# Reading a minibinder interface on a Lactococcus DUF1905 protein

The starting design is a 67-residue, three-helix minibinder against a DUF1905 domain-containing protein from Lactococcus.

Target sequence: MKSYSFQAELEIIGINPFVAVPPDILQKIFQDSGREKSPIPICGQINEKTYQQNLMFFKGDWRLYVNTTMLKNSPKRIGEIFDFTISYDSEPRIVKQPQVLSEALAKNPEAKKYLTN

Starting design: SAEKKIEEAQEMLEKAPGITSDEQQGILNNFMYAVDRIRKRKSGEDADKEIEKFSRLFMDVLRIIAQ

A model of the two together, with the target as the first chain:
């Protein structure tokens, strides 16, 4: 599994913390995954803590969103710089479904079918 | 497109009281996971049509969340 390293500053868009991935590493991820559209499943470390996440294309840029599982108190840490590793993750995933989404899906069985494993 | 729908979805969710960044990211990840599954089963115009249908259904779900 090919792994790449970079430093990045935590940024925010809307309410969502994220980092940009350096363009040369992003191109390597495109090659490794054979993908050019969202989502691209990835894994790695932030400093020394492992994470699983997706690269997402949003408002013209590819973004690595940083939730609080990946980085404690991430919305309060905008502007801090972290060491990342990133690899394409070809392993099957269970996508966690927030309870608010599960409750709303219960009211729309047709939509729920697209989101049930 | 799915990317345009994700922008609409994020705008709607930002107006929803009590929805955290983690919840918003989780909701959007679930949307794109479903899009990815459609793209693995279908290609071209067939995939685009099914993604559009799913996107409309998903926006209805988001309206419930944003109330």
């Amino acid at each position: 599994m090919k792994s790449y390293s970079f430093q990045a500053e935590l940024e925010i868009i809307g309410i969502n913390p994220f980092v940009a991935v350096p363009p040369d590493i992003l191109q390597k991820i495109f090659q490794d995954s054979g993908r050019e559209k969202s989502p691209i499943p990835i894994c790695g470390q932030i400093n020394e803590k492992t994470y699983q996440q997706n690269l997402m294309f949003f408002k013209g840029d590819w973004r690595l969103y940083v939730n609080t599982t990946m980085l404690k108190n991430s919305p309060k840490r905008i502007g801090e710089i972290f060491d990342f590793t990133i690899s394409y993750d070809s392993e099957p995933r269970i996508v966690k479904q927030p309870q608010v989404l599960s409750e709303a899906l219960a009211k729309n069985p047709e939509a729920k079918k697209y989101l049930t494993n | 497109s799915a990317e345009k729908k994700i922008e609409e979805a994020q705008e709607m969710l930002e107006k929803a009281p009590g929805i955290t960044s983690d919840e918003q990211q989780g909701i959007l990840n679930n949307f794109m996971y479903a899009v990815d599954r459609i793209r693995k089963r279908k290609s071209g115009e067939d995939a685009d049509k099914e993604i559009e249908k799913f996107s409309r259904l998903f926006m209805d779900v988001l309206r419930i969340i944003a109330q």

Binder helix 1 lies against target M56 and F58. Helix 2 runs across the target from I15 and N16, past the loop around K96, to Y114. Helix 3 rests on the target's helical stretch from V100 to L115.

Every structure and binding outcome here is computed, not measured. Each candidate is built on the best design so far, and its substitutions carry forward only if it beats that design. Substitutions always refer to the binder.

## Candidate 1

A34L and E50D change two neighbours of target Y114: both pack against it, and E50 also hydrogen bonds to it. Predicted affinity turns out lower. L34 shifts to target L115, D50 hardly reaches Y114, and binder I38 loses Y114 too. A looser grip on that ring may be the cost.

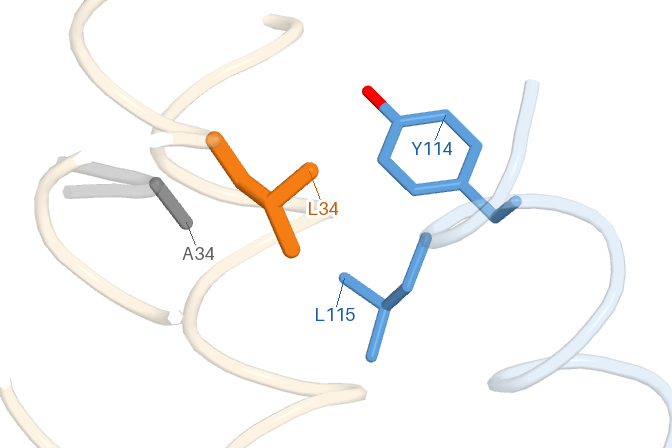
A34L beside target Y114 and L115, with the old side chain gray, the new one orange and target residues blue. These views use one predicted model apiece and draw its polar contacts as dashes; the text counts only contacts that most of the models share.

## Candidate 2

E23Y replaces a residue grazing target P98 and V100. L57F and I65A change helix 3, where L57 contacts target E110, A111 and Y114, and I65 contacts V100, L101 and A104. With these, the modelled binder holds the target far less firmly. Y23 gains packing and a backbone hydrogen bond, but F57 loses target Y114 and A65 keeps only V100. Thinner hydrophobic packing plausibly outweighs the gain.

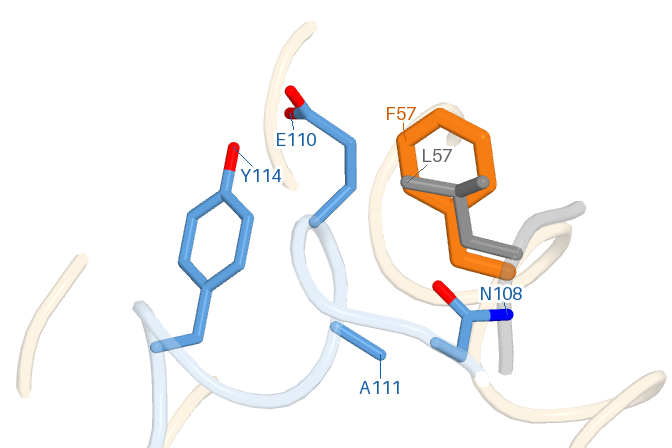
L57F with target N108, E110, A111 and Y114.

## Candidate 3

Next come S21D and N30A. S21 hydrogen bonds to target N16 and the I15 backbone; N30 bonds to the target's K96 backbone and packs against Q97 and L101. This variant is predicted to bind much more weakly than the best design so far. D21 only packs against target I15, and A30 makes glancing contacts. Losing hydrogen bonds at both sites is the likely cause.

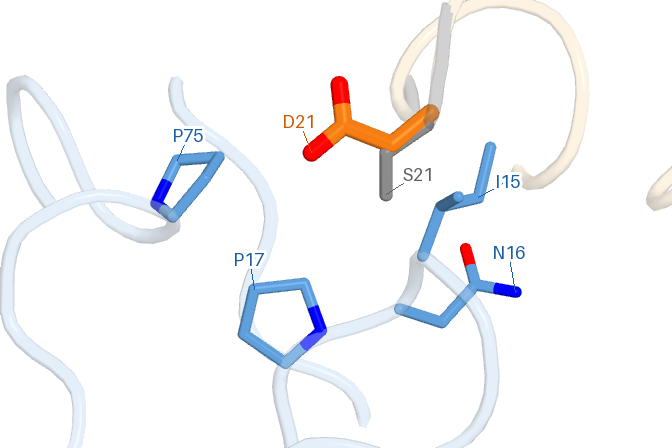
S21D with target I15, N16 and P17.

## Candidate 4

S21W and N30Q revisit those hydrogen-bonding positions, while V61N replaces a valine seated against target A104, L105 and N108. The prediction is a large affinity loss. No reliable binding arrangement emerges, so there are no new contacts to read. Tryptophan's bulk, glutamine's extra length or a polar group in a largely hydrophobic site could each contribute.

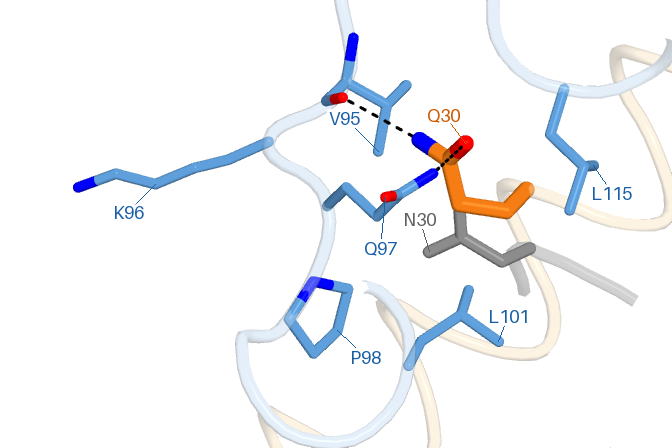
N30Q with target K96, Q97 and L101.

## Candidate 5

N30D and I38D put acids at the contacts with the target's K96 backbone and Y114, respectively. Given these, the binder is expected to bind far worse. D30 bonds to target Q97 but loses the backbone bond, while D38 hydrogen bonds to Y114. Aspartate lacks asparagine's side-chain donor, and shielding either charge from water is probably costly.

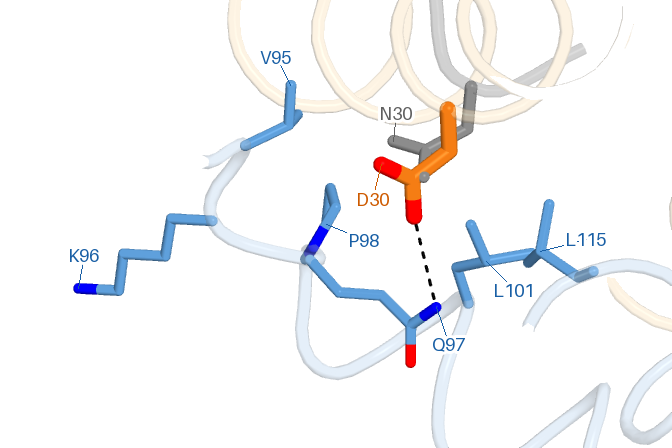
N30D with target K96, Q97 and L101.

## Candidate 6

S21A removes the hydroxyl facing target I15 and N16, and E23A trims a residue brushing target P98 and V100. In this model, the pair leaves the binder worse at binding. A21 still packs against target I15 but forms neither hydrogen bond, and A23 only grazes P98. Since E23 made little contact, the serine looks the likelier loss.

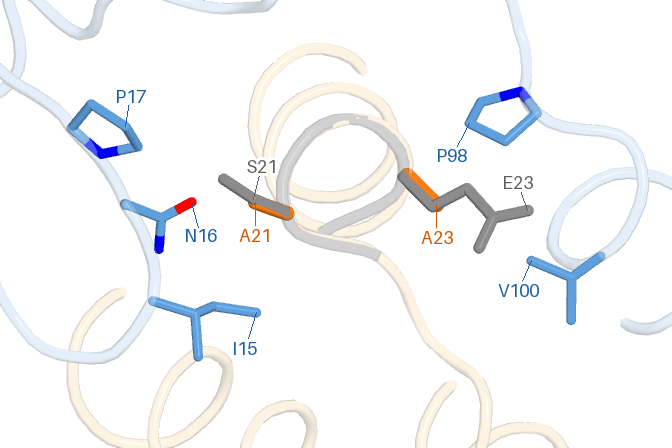
S21A and E23A with target I15, N16, P98 and V100.

## Candidate 7

Y33P replaces a ring resting on target V95, and D60G removes a marginal contact with target N108. Computed affinity is essentially unchanged, so neither is kept. P33 just brushes V95, G60 has no lasting contact, and binder D36 loses its salt bridge to target R35. Proline and glycine usually destabilize helices, and the contacts don't explain their tolerance here.

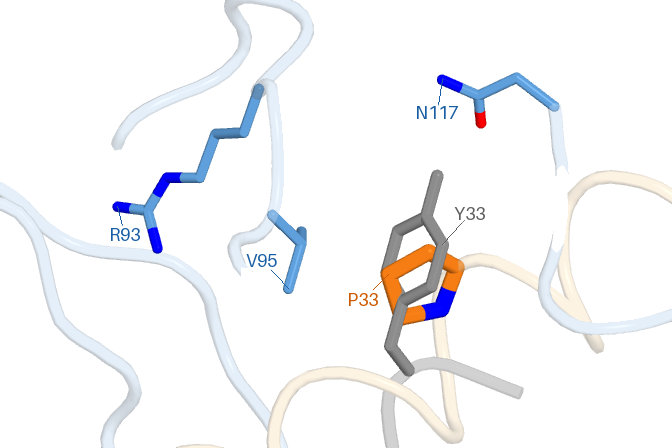
Y33P with target R93 and V95.

## Candidate 8

This candidate combines I6V, E7L and E23Q. I6 contacts target M56, E7 contacts target F58 and bonds to the K59 backbone, and E23 skims target P98 and V100. The modelled binder now holds the target less firmly. V6 loses contact, L7 packs against target F58 and K59 without the bond, and Q23 stays marginal. These small changes don't single out a cause.

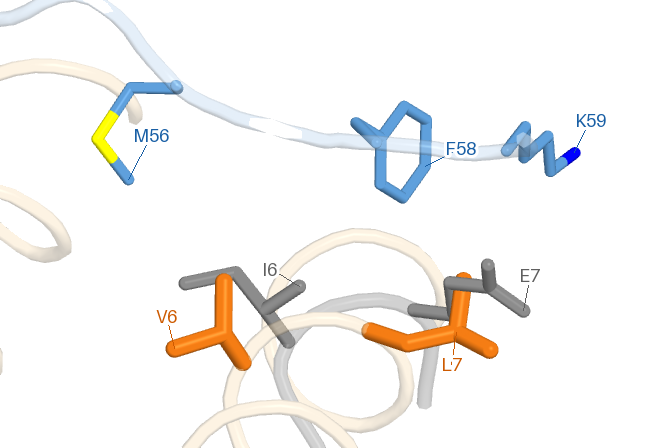
E7L and I6V with target M56, F58 and K59.

## Candidate 9

R37L and R39K replace arginines that hydrogen bond to the target backbone at T116 and S38, respectively. Predicted binding is on par with the best design so far, which stays. L37 only grazes target Y114, and K39 has no stable partner. Both bonds seem dispensable, though new packing elsewhere may compensate.

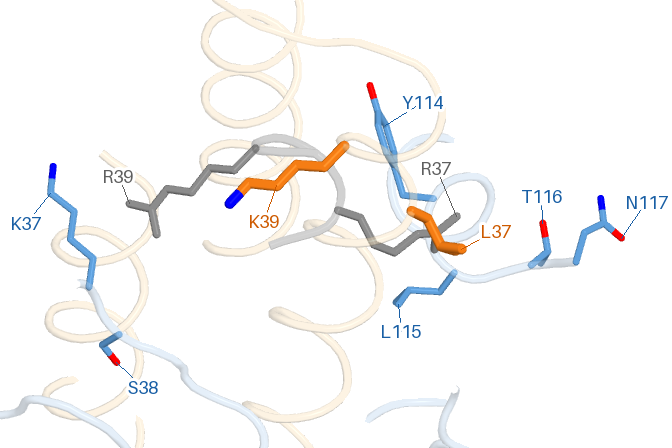
R37L and R39K with target S38, Y114 and T116.

## Candidate 10

Q10Y changes a residue lying against target F58, and K53I one salt-bridged to target E110. Predicted affinity comes out about level, and neither is adopted. Y10 keeps F58 and adds packing and a hydrogen bond with target Y65, while I53 loses the bridge. The effects may cancel, or both may be small.

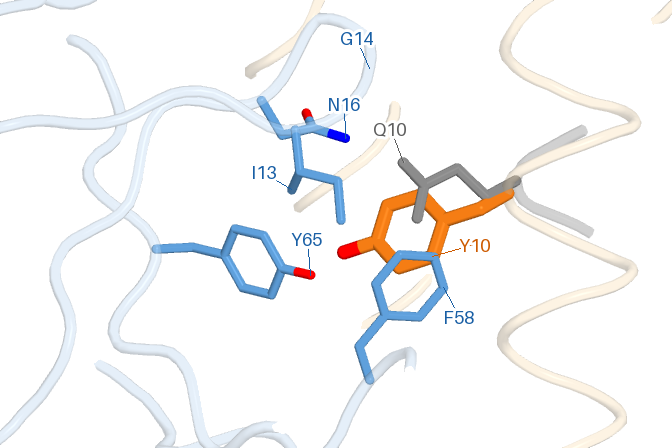
Q10Y with target F58 and Y65.

## Candidate 11

E3I alters a faint contact with target S38, and N30F replaces the amide bonded to the target's K96 backbone. Given both, the binder is expected to bind much worse. I3 makes no steady contact. F30 packs against target Q97 and L101 but cannot form the bond, and several binder residues lose target Y114. The ring may be disturbing the wider fit.

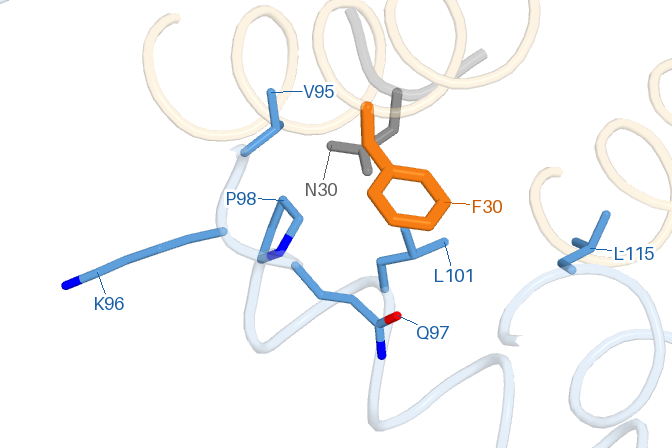
N30F with target K96, Q97 and L101.

## Candidate 12

E23L, N30Y and Y33I change helix 2 where it brushes target P98 and V100, bonds to the K96 backbone and rests on V95, respectively. In this model, the binder ends up far worse at binding. L23 packs more closely, and I33 only skims target R93. Y30 packs widely and bonds to the target backbone at V95 and Q97 instead. Extra contacts apparently cannot replace asparagine's particular fit, although N30 has never changed alone.

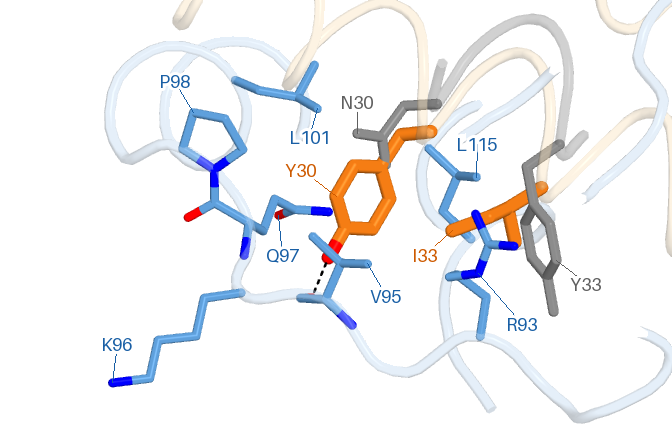
N30Y and Y33I with target R93, V95, K96 and Q97.

## Candidate 13

E7Y, Q10K and E14D all sit in helix 1. E7 and Q10 contact target F58, E7 also bonds to the K59 backbone, and E14 grazes target G14 and I15. Predicted affinity turns out much the same, so none carries forward. Y7 trades its bond for packing on target K59, K10 adds a bond to the target's I13 backbone, and D14 remains marginal. This face seems to accept varied side chains.

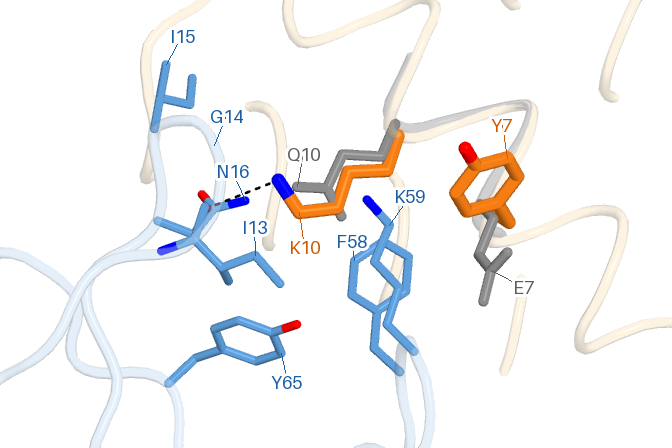
Q10K and E7Y with target I13, F58 and K59.

## Candidate 14

Here the substitutions are D22N, L28I and D60N. D22 packs against target T68 and bonds to its side chain and backbone, L28 has no consistent contact, and D60 brushes target N108. With these, the binder is predicted to hold the target less firmly. N22 keeps both bonds but loses the packing, while I28 and N60 make only faint contacts. A neutral amide may accept hydrogen bonds less strongly than aspartate, but the contacts reveal little.

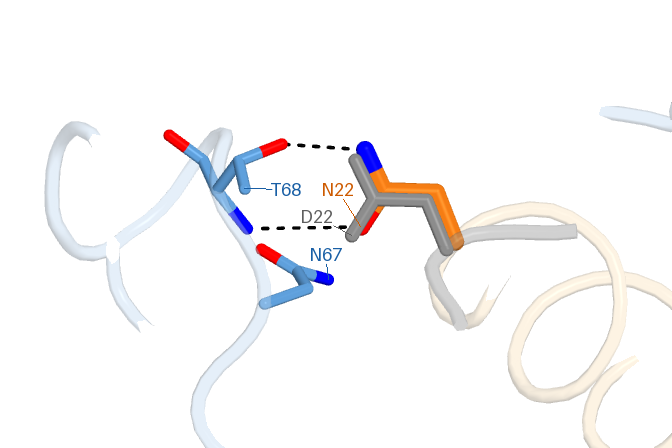
D22N with target N67 and T68.

## Candidate 15

E3Q, E7Q and R37H change residues that respectively graze target S38, bond to the target's K59 backbone and bond to its T116 backbone. Binding is expected to match the best design so far, which remains in place. Q3 gains a bond to the target's S38 backbone, Q7 keeps only its packing on target F58, and H37 loses contact. These peripheral bonds appear interchangeable.

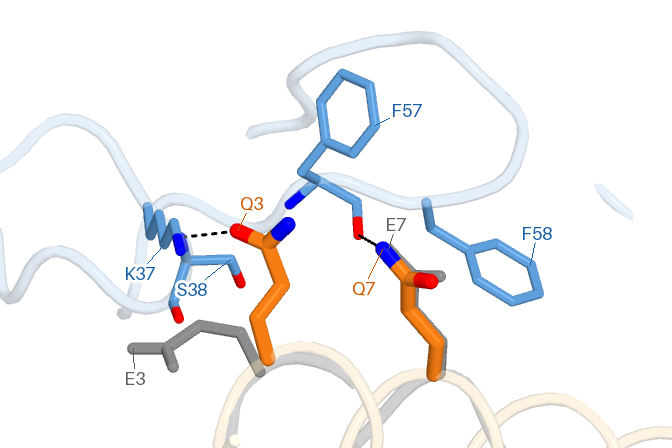
E3Q and E7Q with target S38 and F58, the old binder laid onto the new pose.

## Candidate 16

D36A removes the acid paired with target R35, and I65M changes the residue against target V100, L101 and A104. The prediction is an affinity gain, and both carry forward. M65 keeps the same partners, while A36 just brushes target P39. Binder Y33 now packs against P39 and bonds to target N54, and binder N30 adds a bond to target Q97. Alanine may favor the helix and let it settle closer, though neither substitution is tested alone.

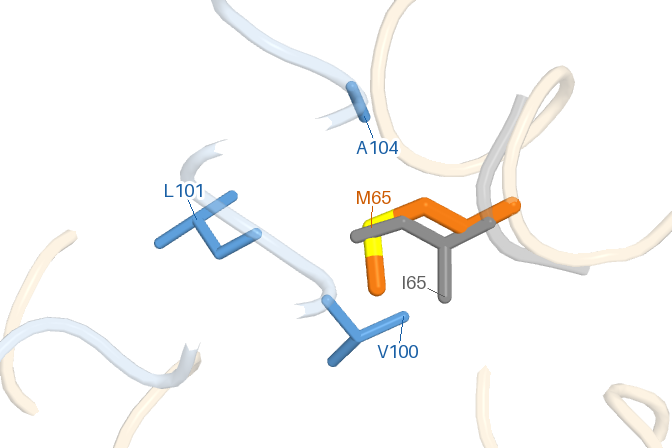
I65M with target V100, L101 and A104.

## Candidate 17

A16L changes a loop residue with no steady target contact, N29E changes one that now only skims target Q53, N54 and M56, and M65I restores isoleucine against target V100, L101 and A104. Given these, the binder is expected to bind better, and all three are kept. L16 still has no steady contact, and I65 retains its partners. E29 salt-bridges to target R93, bonds to N54 and packs against V95. That longer, charged side chain is the likeliest contributor, although helix 1 also rearranges its contacts.

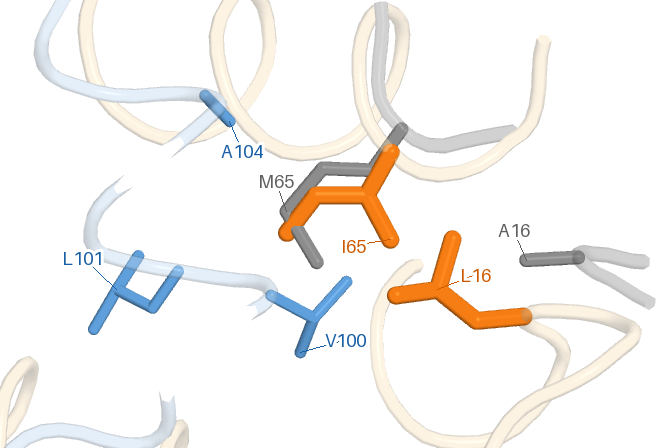
M65I and A16L with target V100, L101 and A104.

## The overall best design and what the target wants

Candidate 17 is the best overall, differing from the start by A16L, N29E and D36A. It is predicted to bind far better, with a confidently modelled interface.

Final design: SAEKKIEEAQEMLEKLPGITSDEQQGILENFMYAVARIRKRKSGEDADKEIEKFSRLFMDVLRIIAQ

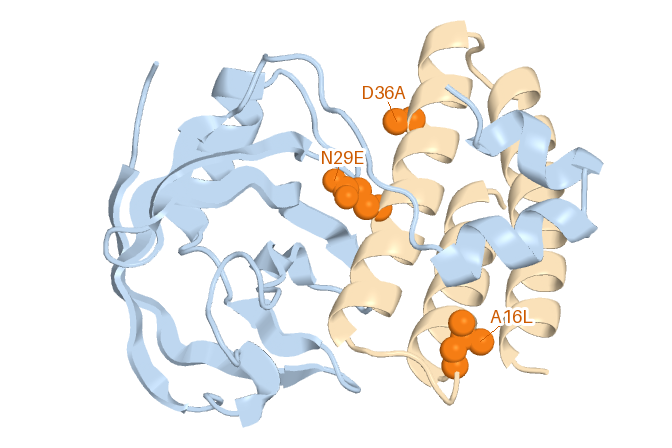
The final complex, with the target pale blue, the binder pale orange and side chains that differ from the start as orange spheres.

The predictions favor precise polar contacts along binder helix 2: serine at 21 for target I15 and N16, aspartate at 22 for target T68, glutamate at 29 for target R93 and N54, and asparagine at 30 for the target's K96 backbone. Every candidate replacing N30 is predicted to bind far worse.

They also favor hydrophobic side chains at binder 54, 57, 58, 61 and 65 against the target's V100 to L115 stretch, with isoleucine or methionine at 65. Binder I38 and E50 flank target Y114, and a small alanine appears to suit binder 36. Binder positions 7, 10, 37, 39 and 53 look more forgiving.

Since substitutions always come in groups, these assignments are inferences. On that basis, avoid replacing binder S21 or N30, shrinking or polarizing helix 3's hydrophobic face, and loosening the packing around target Y114.